# Side-chain substitutions in a nanobody against a Stork_head domain

How can a binder cover greasy side chains while also satisfying the backbone groups and charges beside them? That is the problem posed by this site on a Stork_head domain-containing protein from Cyclophyllidea, where a partly hydrophobic helix lies near short strands and acidic loops. All structures and binding effects here are computed estimates, which only experiments could confirm.

Target sequence: MRLEEVIFQVICQVNMLEPTCSESRLYGHLANIYAEMQSHLPPRQSVYAAISALIKSGLIYYCGKSQQSHSELVVNDIEG

Starting nanobody: QVQLQESGGGLVQAGGSLRLSCAASGRTSSISQVGWFRQAPGTEREFVAAIFWRPGRSYYADSVKGRFTISIDKAKNTVYLQMNSLKPEDTAVYYCAANARDDSGEPANYWGQGTQVTVSS

Predicted structure:
């Protein structure tokens, strides 16, 4: 499964419980998933590139807080 | 606002089947995903399955793959969980949940009250 698909599924599942998904929450889930697969966690640069690709494709977006430095990830409305 | 009402829970023998329903009402056009969680006494709430409202794509917890099927009837604003080959460990309260948007367009989550499923050995 491609890294973009793994990240997208994590954000979707987190959003079922919480309105947004922090990058910290995403990394925690990724660490668990890759440990379960006995695989190395992808480099941080690859994770950021995958997030960027998902945003460019319209699958997710940042829901920013003006007072915080961290943006929160949210699944977009998939059907256009 | 979105309201969710579960039904279809009950007592069933191991190996049996049940179908849960989750009827959505209110601002259903704001729904992105609907799914099911379950919680047994003394445990944390566990993800079961979810489906995207529009494309109909679904995904499942590993523990239920091949036994449970989630589906949607958009005309009735209802999501179904068909549970086959039930095991005693499937015993739990099943909650319907929605990932949607509130009146301001911000992401929000909505929950039903739960329906009990009990699987006897």

Numbering is sequential along each chain rather than by an antibody scheme. Initially, the nanobody's framework, CDR1 and CDR2 cover the target helix around Cys12 and Met16, CDR3 meets the end of that helix, and CDR2 also reaches the target loop around Ile78. Every substitution is in the nanobody, and each mutant is compared with the parent sequence, the best design so far.

## Gln33Leu

Gln33Leu, in CDR1, is expected to hurt binding. Leucine still packs against target Cys12 and Met16 and adds Val75, but cannot make glutamine's hydrogen bond to the Cys12 backbone. Binder Asn109 also loses its bond to the Met16 backbone. The extra packing apparently fails to repay these losses.

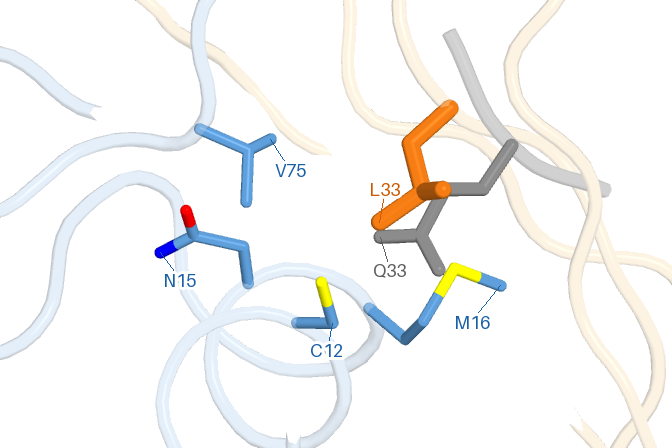
Gln33Leu near target Cys12, Met16 and Val75, with the old side chain gray, the new one orange and target residues blue. Each close-up shows one of several predicted models, with close polar atoms joined by dashes; the description keeps to bonds found in a majority of the models.

## Val34Ile

The calculation favors Val34Ile, which becomes the parent sequence. Either CDR1 side chain only grazes target Met16, so the benefit is probably indirect, perhaps through loop positioning. Binder Ser32 gains a hydrogen bond to target Asp77, while binder Asn99 loses one to the Asn15 backbone.

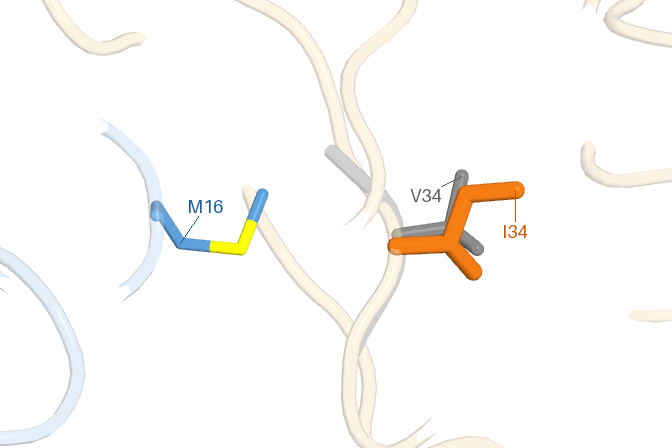
Val34Ile beside target Met16.

## Phe52Gly

Phe52Gly ranks lower. The CDR2 ring rests against target Phe8, Cys12, Val75 and Ile78, whereas glycine holds no lasting contact. Removing the side chain probably leaves this hydrophobic patch poorly covered.

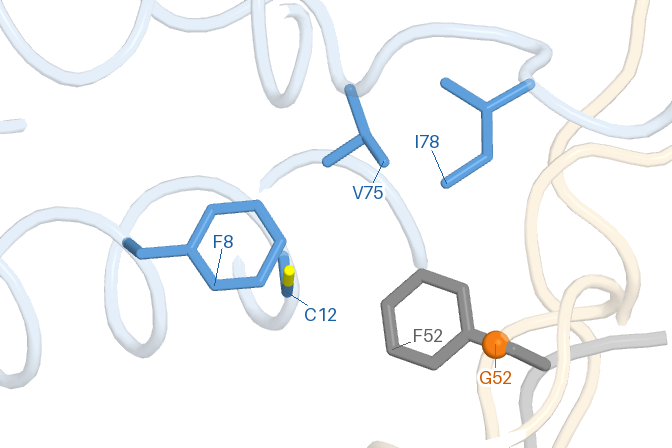
Phe52Gly with target Phe8, Cys12, Val75 and Ile78.

## Gly35Asp

Gly35Asp, in CDR1, is far inferior by the score. Glycine sits at the edge of contact with target Met16, and the mutant yields no reliable binding pose. A charged side chain may be hard to accommodate there.

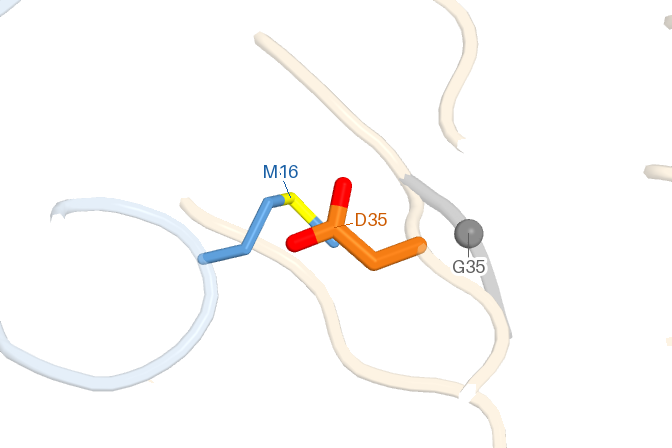
Gly35Asp laid onto the parent's pose, beside target Met16.

## Tyr59His

The calculation strongly disfavors Tyr59His. This CDR2 tyrosine hydrogen-bonds to the target Cys12 backbone and packs on Cys12 and Gln13. Histidine merely brushes them, suggesting that it is too short to do either job.

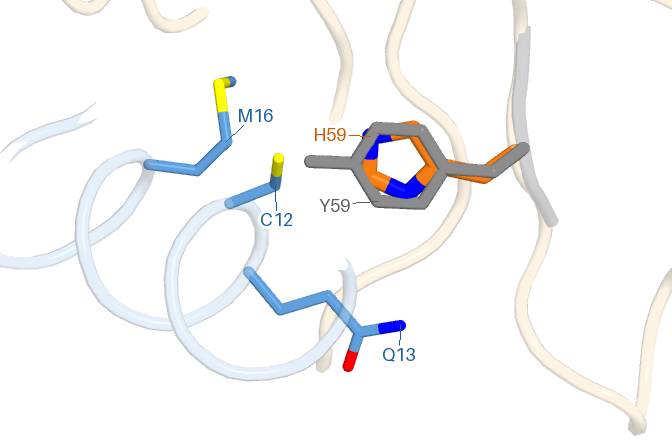
Tyr59His near target Cys12, Gln13 and Met16.

## Glu106Leu

Glu106Leu ranks about level with the parent sequence, which is retained. In CDR3, a marginal contact with target Cys63 gives way to one with Lys65, so leucine seems to find little surface to bury.

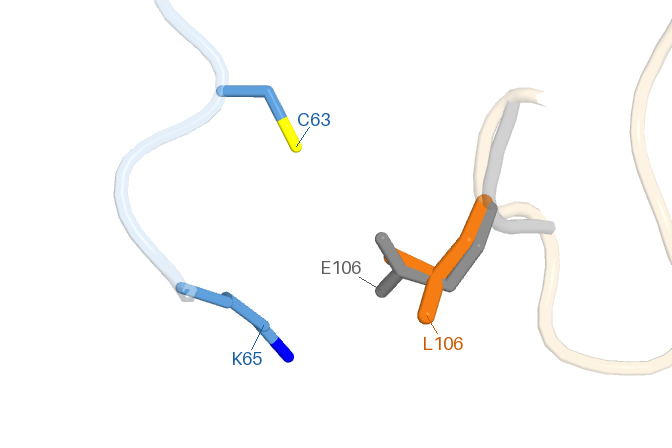
Glu106Leu near target Cys63 and Lys65.

## Glu106Gln

Glu106Gln is likewise expected to make little difference and is not adopted. Glutamine keeps glutamate's shape without its charge and only skims target Cys63 and Lys65. The charge appears dispensable.

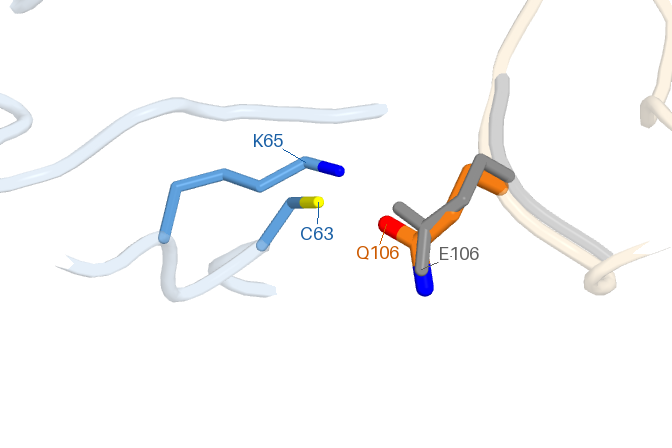
Glu106Gln near target Cys63 and Lys65.

## Arg101Met

By the score, Arg101Met is inferior. The CDR3 arginine forms a salt bridge with target Asp77, and both hydrogen-bonds to and packs on Tyr61. Methionine retains only a faint touch of Tyr61, so the charged tip probably matters more than the long chain.

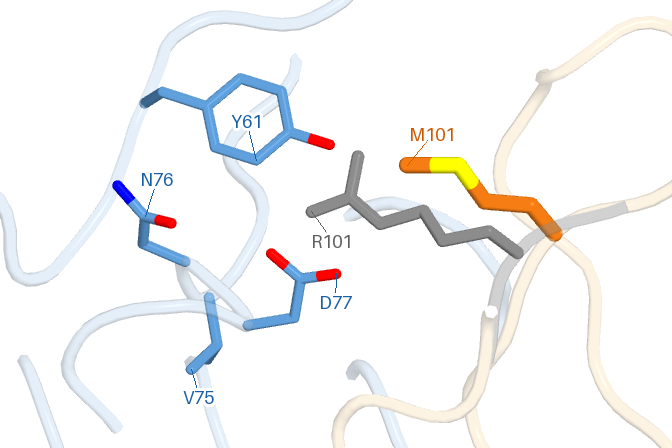
Arg101Met with target Tyr61, Asn76 and Asp77.

## Asn109His

Asn109His ranks much lower. In CDR3, asparagine hydrogen-bonds to the backbone of target Asn15 and Met16. Histidine bonds to Asn15 and Glu18 instead and packs more widely, while binder Phe52 and Pro55 lose target Ile78. The bulkier ring may shift the whole nanobody.

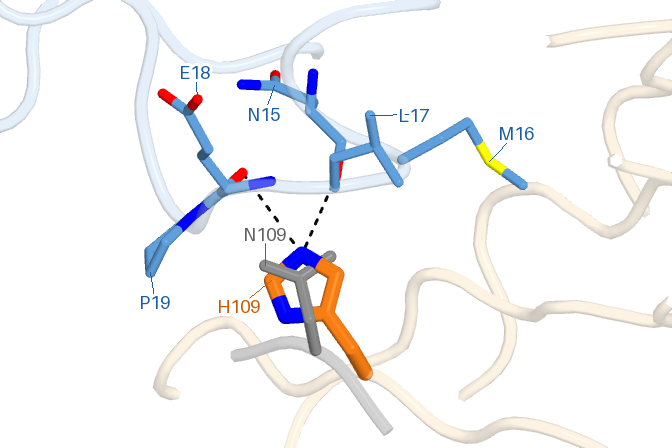
Asn109His along target Asn15 through Pro19.

## Tyr59Leu

Tyr59Leu is expected to hurt considerably. Leucine keeps contact with target Cys12 but gives up both the backbone hydrogen bond and the packing on Gln13. Hydrophobicity alone seems insufficient here.

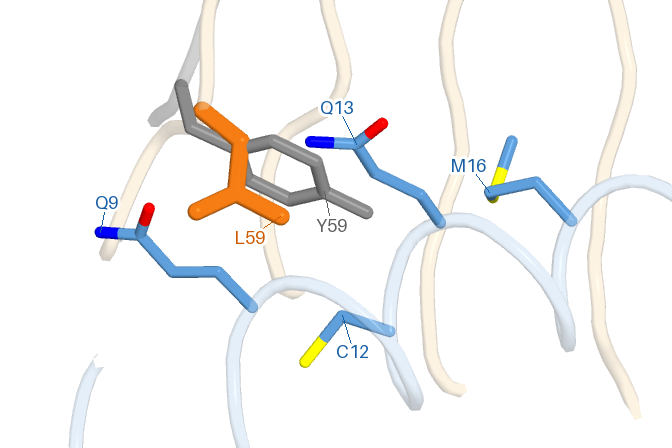
Tyr59Leu near target Gln9, Cys12 and Gln13.

## Tyr59Phe

Tyr59Phe also ranks far below the parent sequence. The ring now packs on target Gln9 and Cys12, leaving Gln13, and the backbone hydrogen bond disappears. Since only the hydroxyl is removed, this mutant gives the clearest evidence that it anchors the tyrosine.

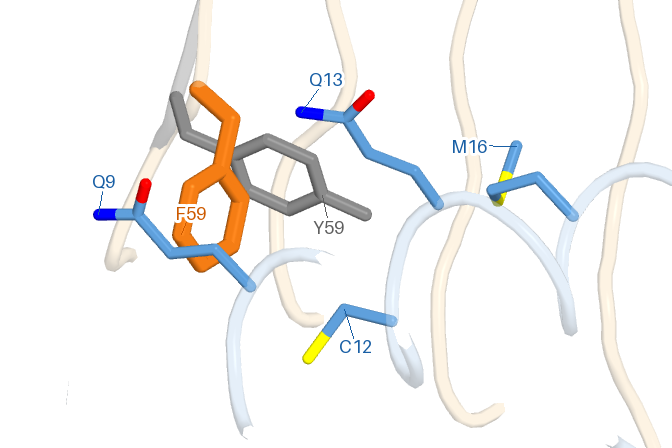
Tyr59Phe near target Gln9, Cys12 and Gln13.

## Asn99Leu

Asn99Leu is heavily disfavored by the calculation. The CDR3 asparagine packs on target Asn15 and Met16, but leucine keeps only Asn15, and binder Ser32 loses its hydrogen bond to target Asp77. A compact polar group may fit better at the helix end.

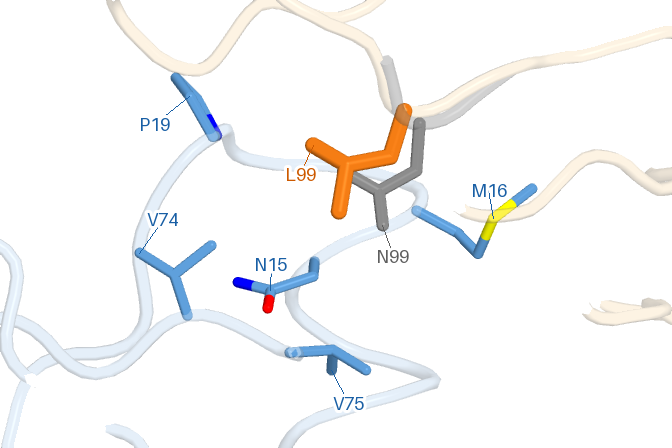
Asn99Leu near target Asn15, Met16 and Pro19.

## Phe52Tyr

The calculation disfavors Phe52Tyr. Tyrosine gains a hydrogen bond to the target Asn76 backbone and contact with target Leu59. It keeps Phe8 and Val75 but leaves Cys12 and Ile78, so satisfying the hydroxyl may draw the ring off its seat.

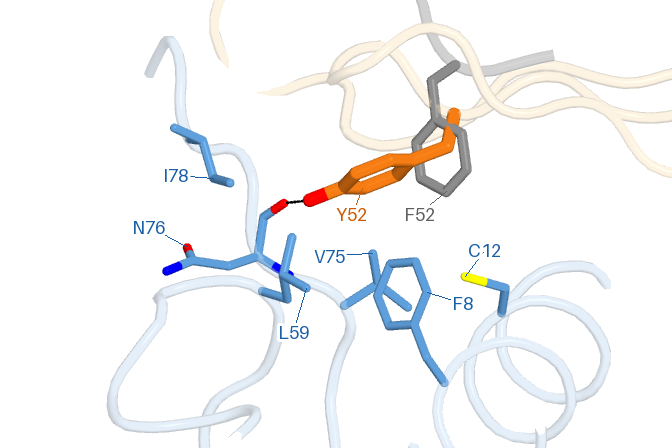
Phe52Tyr with target Phe8, Cys12, Leu59, Asn76 and Ile78.

## Arg54Asp

Arg54Asp is expected to hurt. In the parent sequence, this CDR2 arginine lightly touches the target loop from Asp77 to Gly80. Aspartate puts negative charge next to Glu79, a likely repulsion, and binder Phe52 and Pro55 lose target Ile78.

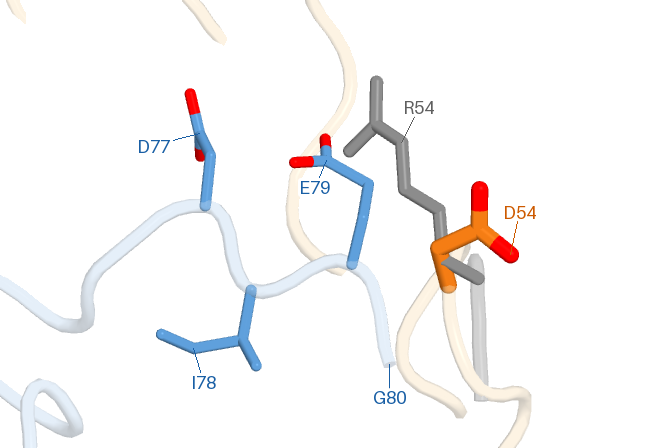
Arg54Asp beside target Asp77 through Gly80.

## Phe52Met

Phe52Met is inferior by the score. Methionine holds on to target Phe8 but loses Cys12, Val75 and Ile78. A flexible chain apparently spans this patch less well than a flat ring.

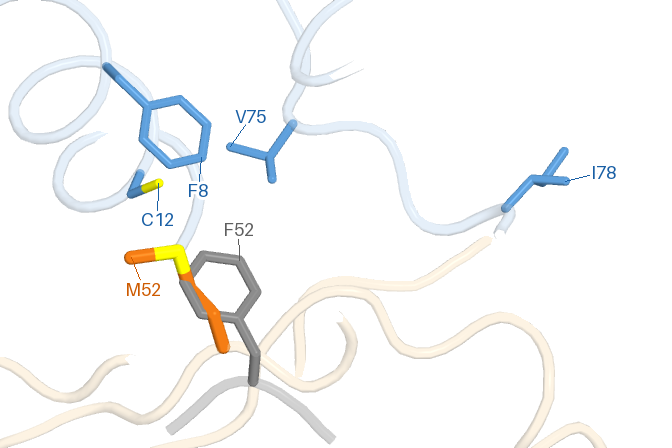
Phe52Met with target Phe8, Cys12, Val75 and Ile78.

## Asn109Asp

Asn109Asp ranks far lower. No trustworthy pose emerges, so any explanation is tentative. Aspartate matches asparagine's size but cannot donate side-chain hydrogen bonds to backbone carbonyls, and it would bring negative charge near target Glu18.

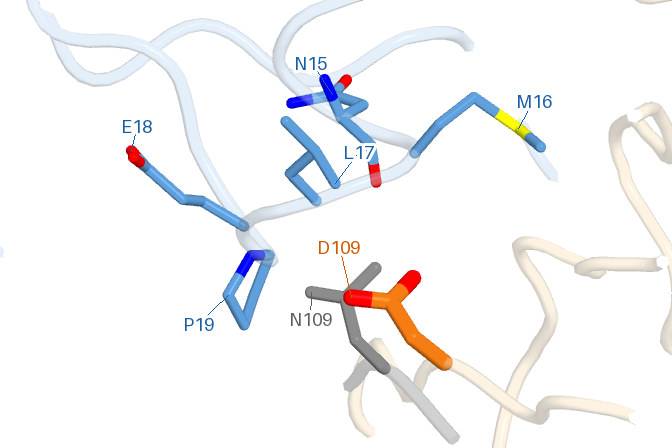
Asn109Asp and target Asn15 through Pro19.

## Ile34Thr

Ile34Thr is expected to hurt substantially. Threonine, like isoleucine, scarcely meets target Met16, but the bond from binder Ser32 to target Asp77 is lost. Direct contacts do not explain so large an effect. The order of isoleucine, valine, then threonine suggests that hydrophobic bulk supports CDR1 from within.

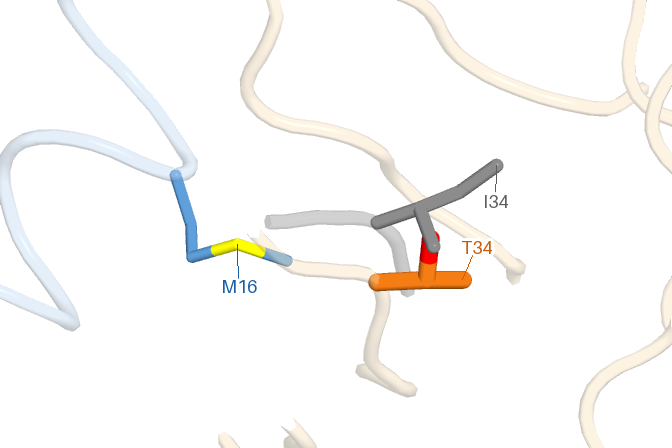
Ile34Thr beside target Met16.

## Ser32Lys

Ser32Lys ranks higher and becomes the parent sequence. In CDR1, serine's hydrogen bond to target Asp77 is replaced by lysine's bond to the Val75 backbone and packing against that residue. Binder Arg54 also gains a salt bridge with target Glu79. Lysine's reach and charge plausibly suit this strand and the acidic loop beyond it.

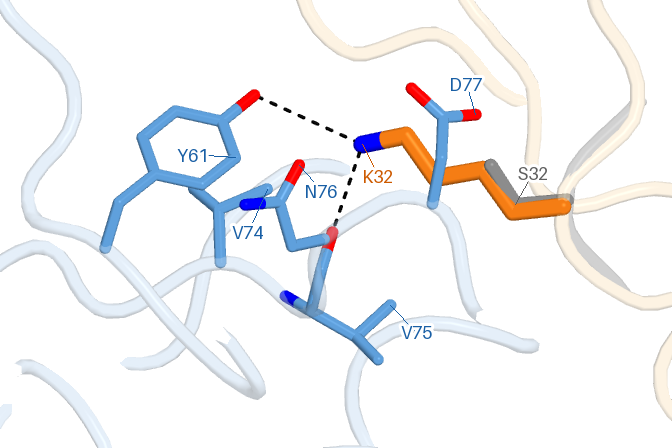
Ser32Lys near target Val75, Asn76 and Asp77.

## Asn99Tyr

Asn99Tyr is much inferior by the score. Tyrosine keeps target Asn15 and gains packing and a backbone hydrogen bond at Pro19, but, like leucine, loses Met16. Binder Lys32 loses its bond to target Val75, and binder Phe52 and Pro55 leave Ile78, suggesting that the large ring disturbs the wider fit.

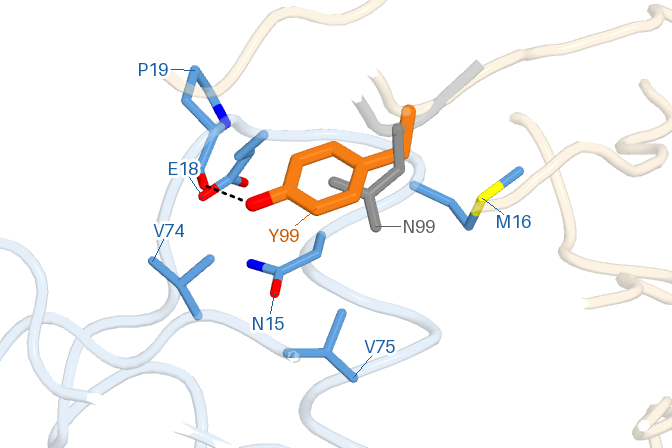
Asn99Tyr near target Asn15, Met16 and Pro19.

## What this target wants from a binder

The best design is Ser32Lys/Val34Ile, which ranks far higher than the starting nanobody and has a confidently predicted interface.

Final nanobody: QVQLQESGGGLVQAGGSLRLSCAASGRTSSIKQIGWFRQAPGTEREFVAAIFWRPGRSYYADSVKGRFTISIDKAKNTVYLQMNSLKPEDTAVYYCAANARDDSGEPANYWGQGTQVTVSS

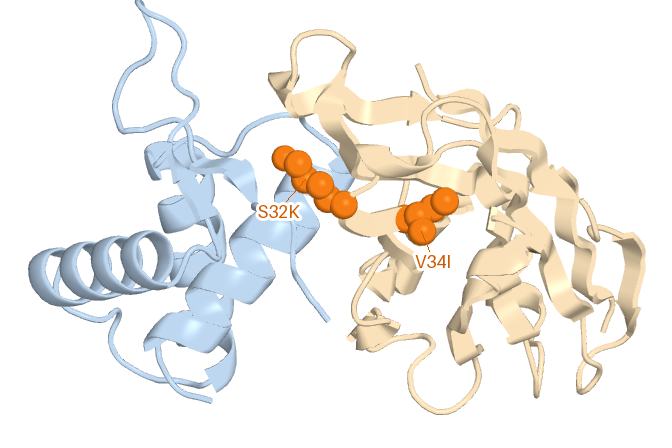
The final complex, with the target pale blue, the binder pale orange and the side chains changed from the start as orange spheres.

The predictions favor precise hydrogen bonding to the target backbone: binder Gln33 and the Tyr59 hydroxyl at Cys12, the neutral Asn109 amide at Asn15 and Met16, and Lys32 at Val75. They also favor positive charge facing target Asp77 and Glu79, supplied by binder Arg101 and Arg54.

For packing, the preferred binder residues are Phe52 over target Phe8, Cys12 and Ile78, compact Asn99 against Asn15 and Met16, and hydrophobic Ile34 in a probable supporting role. Binder Phe37, Phe47, Ala50 and Trp111 cover the helix and Pro107 lies against target Pro19, Cys63 and Val74, though none of these is varied. Binder position 106 tolerates both replacements tried.

The predictions argue against aspartate at binder positions 35, 54 and 109, larger side chains at 99 and 109, and exchanging a backbone hydrogen bond for hydrophobic contact. A new contact appears to be worth little if it costs the ones already holding the nanobody in place.